The target is the acyl-CoA thioesterase of Xanthobacter tagetidis.

Target sequence: MERAQDSAGAPEPGAPVSLDIKVRFSDLDASGHLNNANIVKYIEEARILYYKTVTGMAIPRDLDHWVLAEILVSYRAVGRFDDDIRITIKVPWIKRSSAGWAFTLTRLADGALIAEGSGVHVHVDQATGRGSAIPDRWRQAILDHEGIATGAPAG

Starting antibody Fv, numbered sequentially along each chain: VH: QVQLVQSGGEVKKPGASVKVSCKASGYTFTSYDLSWVRQAPGQGLEWMGWIAVNSGTKNYEQKFQGRVTMTTDTSTGTAYMELRSLTSDDTAVYYCAREKAIVFGPPQEDDEQVWGQGTTVTVSS VL: DIQLTQSPDSLAVSLGERATINCKSSQSFKYDSPLANDLAWYQQKPGQPPKLLIYWVSKRYSGVPDRFSGSGSGTDFTLTISSLQAEDVAVYYCQQEFQAPDTFGGGTKVDIK

Every structure and every change in binding described here is a computed prediction, not a measurement.

The first round substitutes A to V at position 101 of the heavy chain, in CDR-H3. The starting design, which is the initial working design, cannot be placed reliably on the target, so the alanine has no known partners. Predicted binding is reduced. Valine adds branched bulk beside the backbone, but the variant is not reliably placed either, and no contact explains the loss.

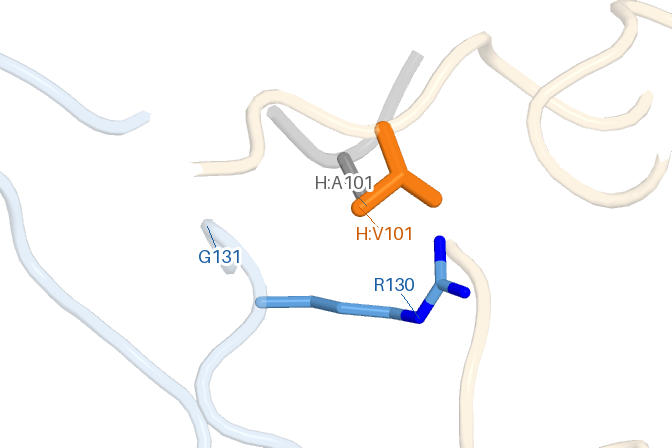
Heavy A to V at position 101, with the old side chain in gray, the new one in orange and target R130 and G131 in blue. Only one of the repeated predictions is pictured each time, with dashes for its possible hydrogen bonds; a bond that most other predictions lack is treated as absent in the text.

Round 2 takes S to N at position 33 of the light chain, in CDR-L1, where the serine's contacts are likewise undefined. The variant ranks lower. The longer amide may fit less well than a compact hydroxyl, though there is no dependable interface to confirm this.

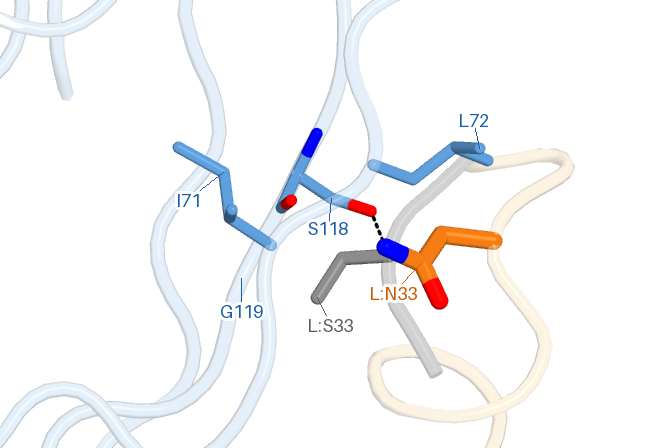
Light S to N at position 33, overlaid near target I71, L72, S118 and G119.

Round 3 pairs F to Y at heavy position 104, in CDR-H3, with S to G at light position 33. Neither original residue has assignable contacts. The predicted effect is negative. One substitution adds a ring hydroxyl and the other loosens the backbone, but the binding mode remains uncertain and their effects cannot be separated.

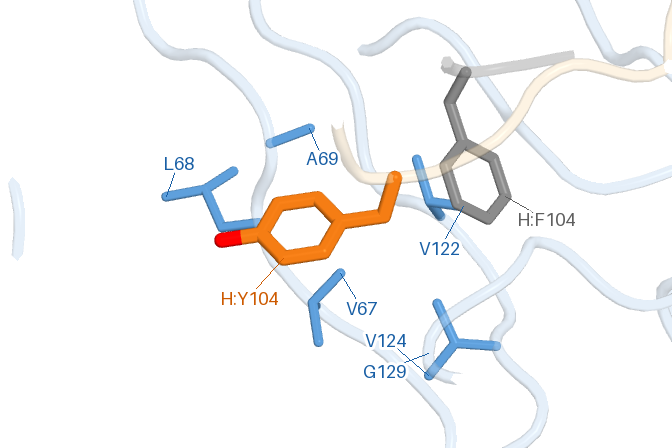
Heavy F to Y at position 104, overlaid among target V67, A69, V122 and V124.

In round 4 the substitution is D to Y at heavy position 33, a CDR-H1 site with unresolved partners. It is predicted to be damaging. No reliable contacts emerge, so either the lost negative charge or the added aromatic bulk could be responsible.

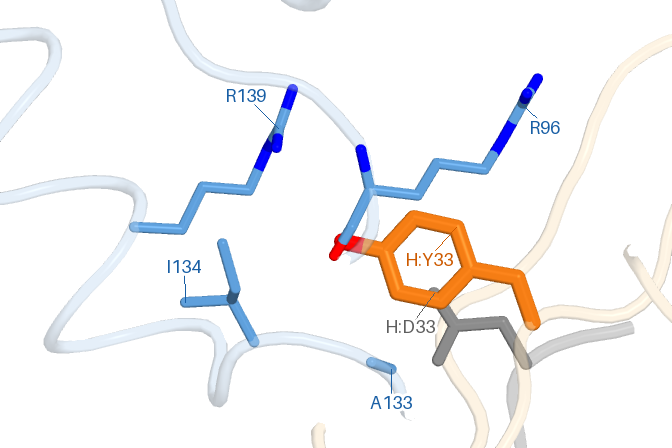
Heavy D to Y at position 33, overlaid near target R96, A133, I134 and R139.

Round 5 exchanges K to R at heavy position 58, in CDR-H2, again without known contacts. The result is expected to be a weaker binder. The positive charge survives in a broader, flatter group, and the uncertain structure does not reveal why that matters.

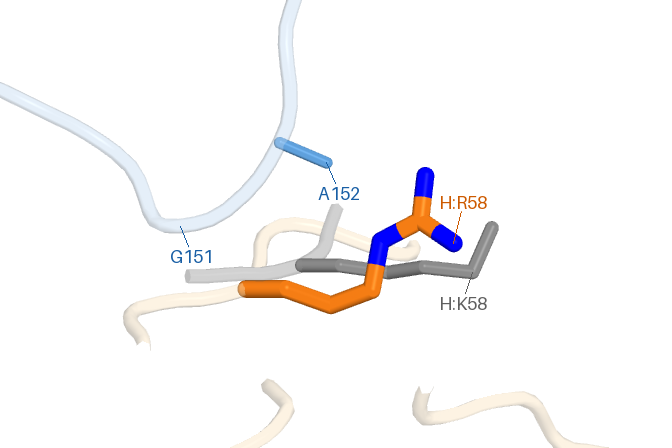
Heavy K to R at position 58, overlaid beside target G151 and A152.

Round 6 combines A to P at heavy position 101 with Q to E at light position 99, in CDR-L3. What either old residue touches is unknown. The pair ranks lower, and its placement stays unsettled. Proline restricts the backbone while glutamate introduces a charge, and either could carry the cost.

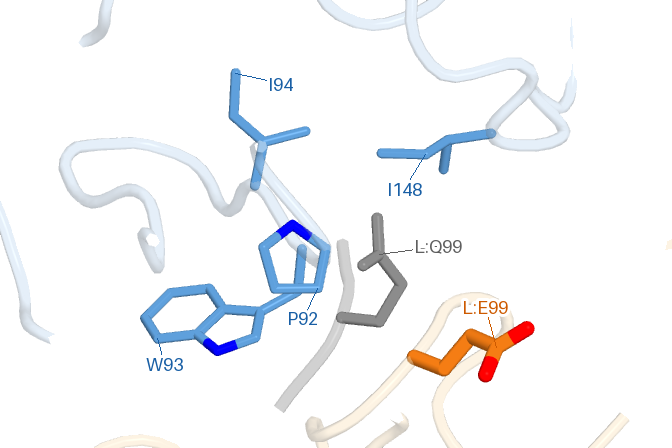
Light Q to E at position 99, with target P92, W93, I94 and I148.

Round 7 substitutes A to M at light position 100, another CDR-L3 residue without defined partners. Predicted binding falls. The long methionine may need more room than the site offers, although no trustworthy contacts support that inference.

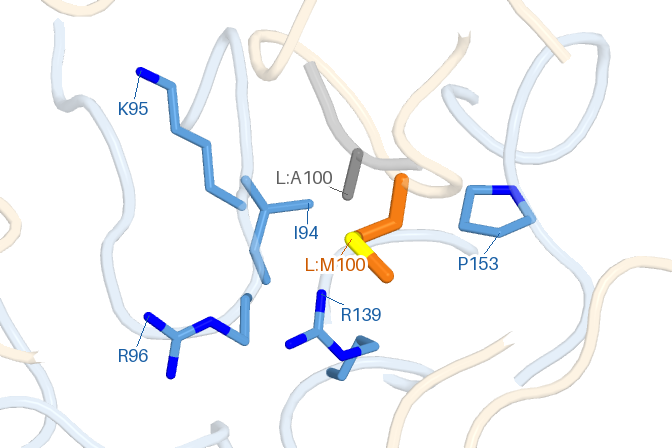
Light A to M at position 100, with target I94, K95, R96, R139 and P153.

Round 8 repeats F to Y at heavy position 104, now with S to R at light position 33. Both old residues still lack assignable contacts. The predicted effect is negative, with no clear binding mode. Every variant that replaces this serine has fared worse, but only the asparagine was tested alone.

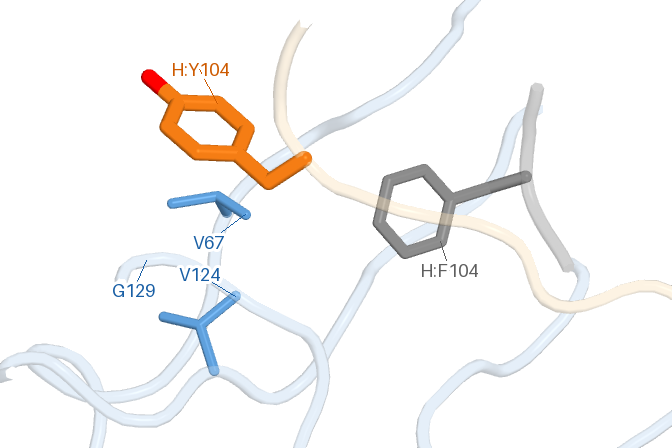
Heavy F to Y at position 104, overlaid near target V67, V124 and G129.

Round 9 joins A to S at heavy position 101 with K to L at light position 30, in CDR-L1, both at sites with unknown partners. Predicted binding is essentially unchanged, and the pair is not kept. Adding a small hydroxyl and removing a positive charge appear to be tolerated together, though opposing effects could cancel. The interface remains unresolved.

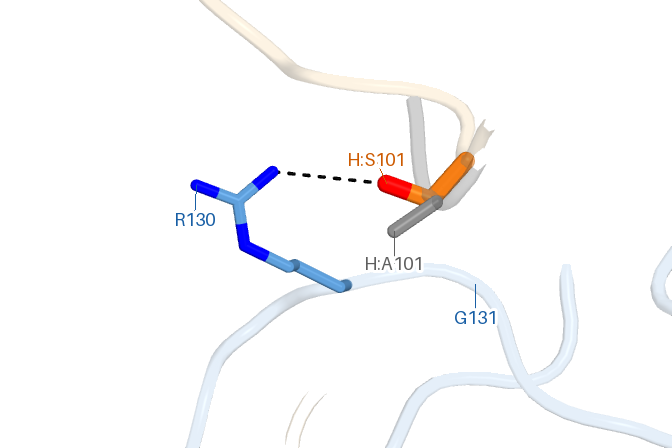
Heavy A to S at position 101, with target R130 and G131.

Round 10 tries A to Y at heavy position 101, the alanine's surroundings still undefined. This variant ranks lower and yields no dependable contacts. Together with the valine result, it suggests that the position accepts bulk poorly. The starting sequence remains the working design.

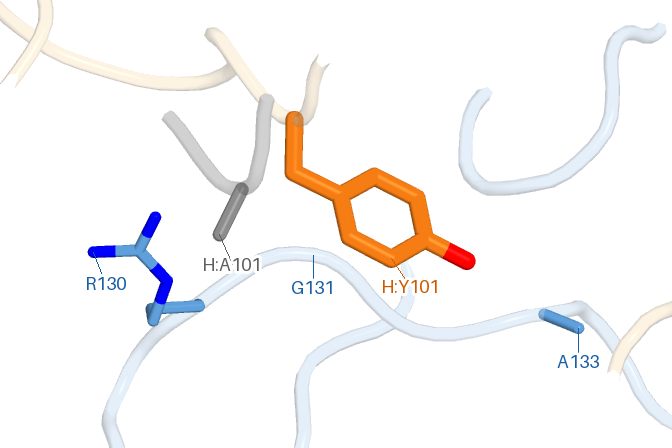
Heavy A to Y at position 101, with target R130, G131 and A133.

Round 11 couples T to D at heavy position 57, in CDR-H2, with A to P at heavy position 101. Neither old residue has established contacts. Predicted binding is improved, and both substitutions enter the working design.

The antibody now adopts a well-defined position. Heavy D57 rests against target D136 and hydrogen-bonds to its backbone, despite the closeness of their negative charges. Heavy P101 lies against target R130. The aspartate may supply an anchor, and the proline may hold CDR-H3 in a useful shape. Neither can take sole credit, since neither was tested alone and the same proline was part of the unfavorable pair in round 6.

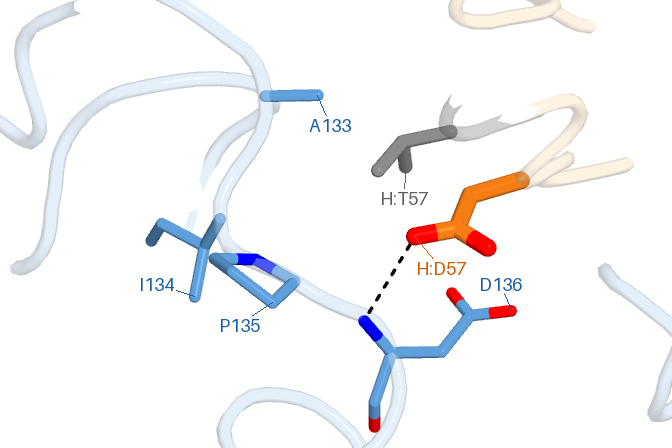
Heavy T to D at position 57, with target A133, I134, P135 and D136.

Round 12 substitutes L to P at light position 35, in CDR-L1. The leucine sits against target E70 and V120, and its backbone hydrogen-bonds to target K95. The variant is expected to be a much weaker binder and is discarded. It can no longer be placed reliably on the target. Proline shortens the hydrophobic side chain and constrains the backbone, so it probably disturbs both the packing and the shape of the loop.

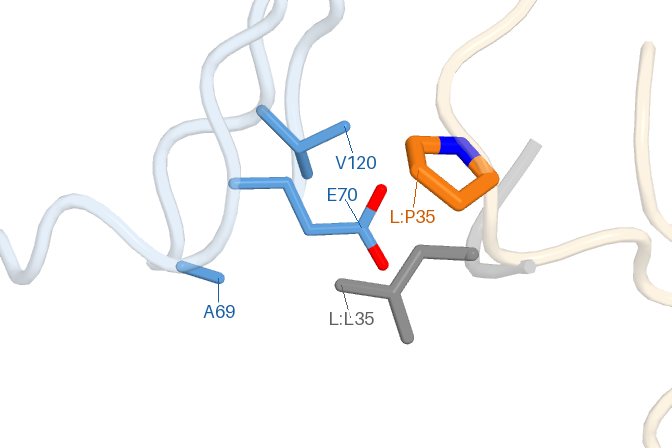
Light L to P at position 35, overlaid on the earlier complex near target A69, E70 and V120.

Round 13 takes P to Y at light position 101, in CDR-L3, where the proline makes no persistent contact with the target. Predicted binding is greatly improved, and the tyrosine is carried forward.

Light Y101 now leans on target T150, and contacts shift elsewhere too. Light F29 settles against target W93 and K95, while the backbone of light E97 gains a hydrogen bond to that lysine and the backbone of light L35 loses its own. The benefit plausibly combines new aromatic surface with a freer loop that lets the light chain seat better.

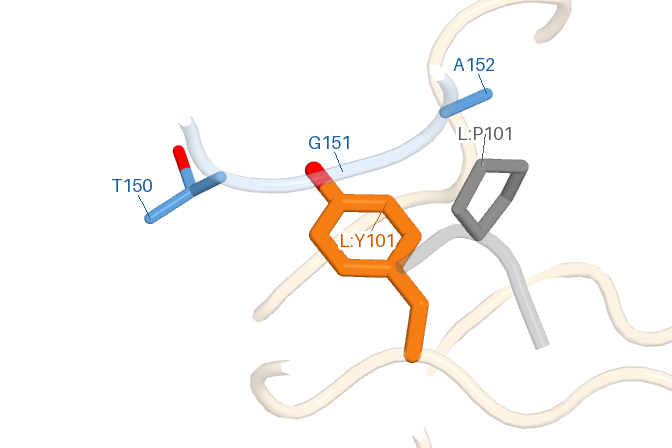
Light P to Y at position 101, overlaid near target T150, G151 and A152.

In round 14 the substitution is F to Y at light position 29, in CDR-L1, whose ring contacts target W93 and K95. It is predicted to be advantageous and joins the working design.

The tyrosine keeps the same partners. The backbone of light L35 regains its hydrogen bond to target K95, while a bond between the backbones of light A100 and target I94 is lost. No hydrogen bond to the target is evident for the new hydroxyl, so the gain may come indirectly, from an adjustment of the loops.

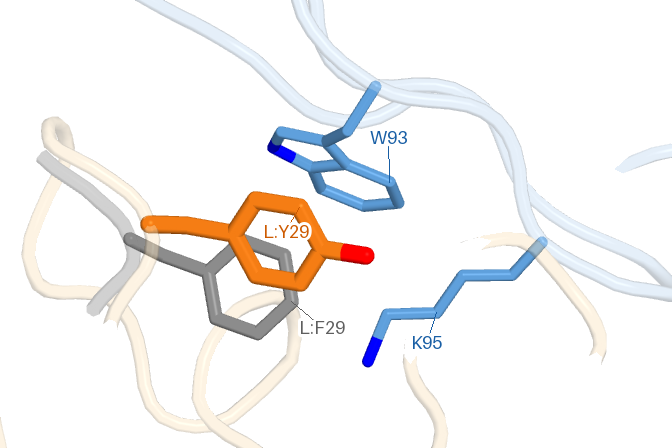
Light F to Y at position 29, with target W93 and K95.

Round 15 exchanges Y to R at light position 29, replacing the ring that lies against target W93 and K95. Predicted binding is reduced, so the tyrosine stays. Arginine loses that packing and brings a positive charge close to target K95, which also loses its hydrogen bond to the backbone of light E97. Repulsion and the missing ring are the likely causes, consistent with both phenylalanine and tyrosine fitting here.

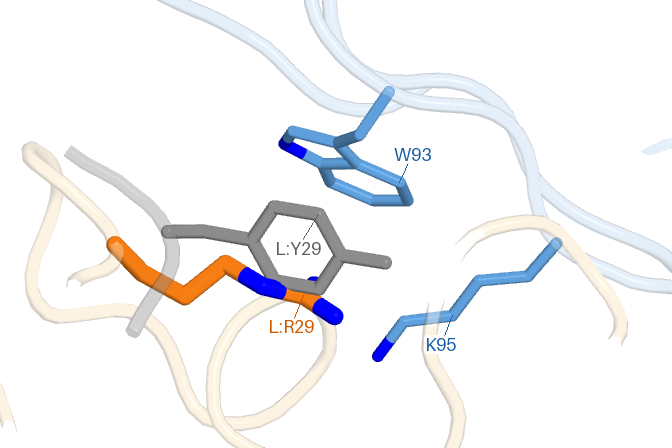
Light Y to R at position 29, with target W93 and K95.

Round 16 substitutes V to E at heavy position 103, in CDR-H3, where the valine only grazes target R130. The predicted effect is strongly negative, and the valine is retained.

The glutamate finds no lasting partner. Heavy P101 loses contact with target R130, the backbone bond between heavy I102 and target G131 disappears, and the backbone of light E97 releases target K95. The valine probably supports the loop's conformation in a way that a flexible, charged side chain cannot. A residue with little direct contact can thus matter through its neighbors.

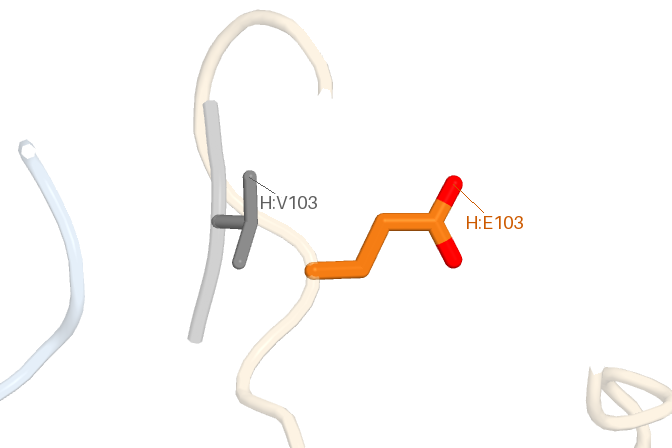
Heavy V to E at position 103, overlaid, with no target residue near enough to be drawn.

The best design overall is that of round 14, which is expected to be a far stronger binder than the start and has a confidently modelled interface. Its heavy chain carries T to D at position 57 and A to P at position 101. Its light chain carries F to Y at position 29 and P to Y at position 101.

Final sequences: VH: QVQLVQSGGEVKKPGASVKVSCKASGYTFTSYDLSWVRQAPGQGLEWMGWIAVNSGDKNYEQKFQGRVTMTTDTSTGTAYMELRSLTSDDTAVYYCAREKPIVFGPPQEDDEQVWGQGTTVTVSS VL: DIQLTQSPDSLAVSLGERATINCKSSQSYKYDSPLANDLAWYQQKPGQPPKLLIYWVSKRYSGVPDRFSGSGSGTDFTLTISSLQAEDVAVYYCQQEFQAYDTFGGGTKVDIK

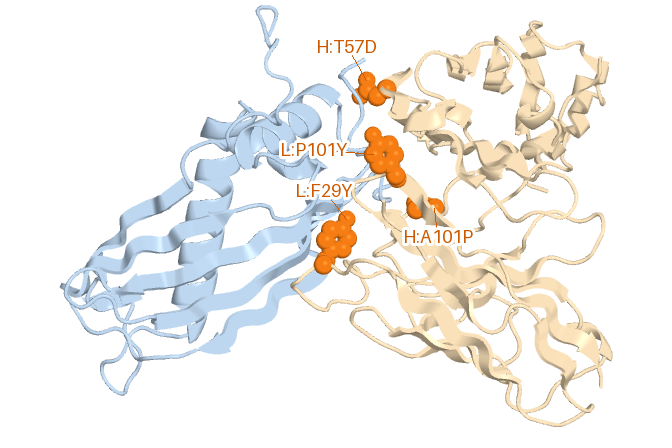
The whole final complex, with the target in pale blue, the binder in pale orange and the side chains that differ from the start as orange spheres.

The predictions favor a binder that surrounds the target loop bearing W93, K95 and R96 with aromatic and acidic side chains. Light Y29 covers target W93 and K95, light D38 forms a salt bridge with the lysine, and the backbones of light L35, A36 and E97 hydrogen-bond to it. Target R96 forms a salt bridge with heavy D33 and is flanked by heavy W50 and E99. On the target's strands, the model places hydrophobic side chains: heavy I102 and F104 against V122, and light L35 against V120. Nearby, the small, polar light S33 hydrogen-bonds to target E70. Tyrosine is favored at light position 101, against target T150, and heavy D57 and P101 are favored as a pair, against target D136 and R130 respectively.

The predictions disfavor arginine at light position 29, proline at light position 35 and glutamate in place of heavy V103. With less structural support, they also argue against bulky side chains at heavy position 101 and light position 100, and for keeping heavy D33, heavy K58 and light S33.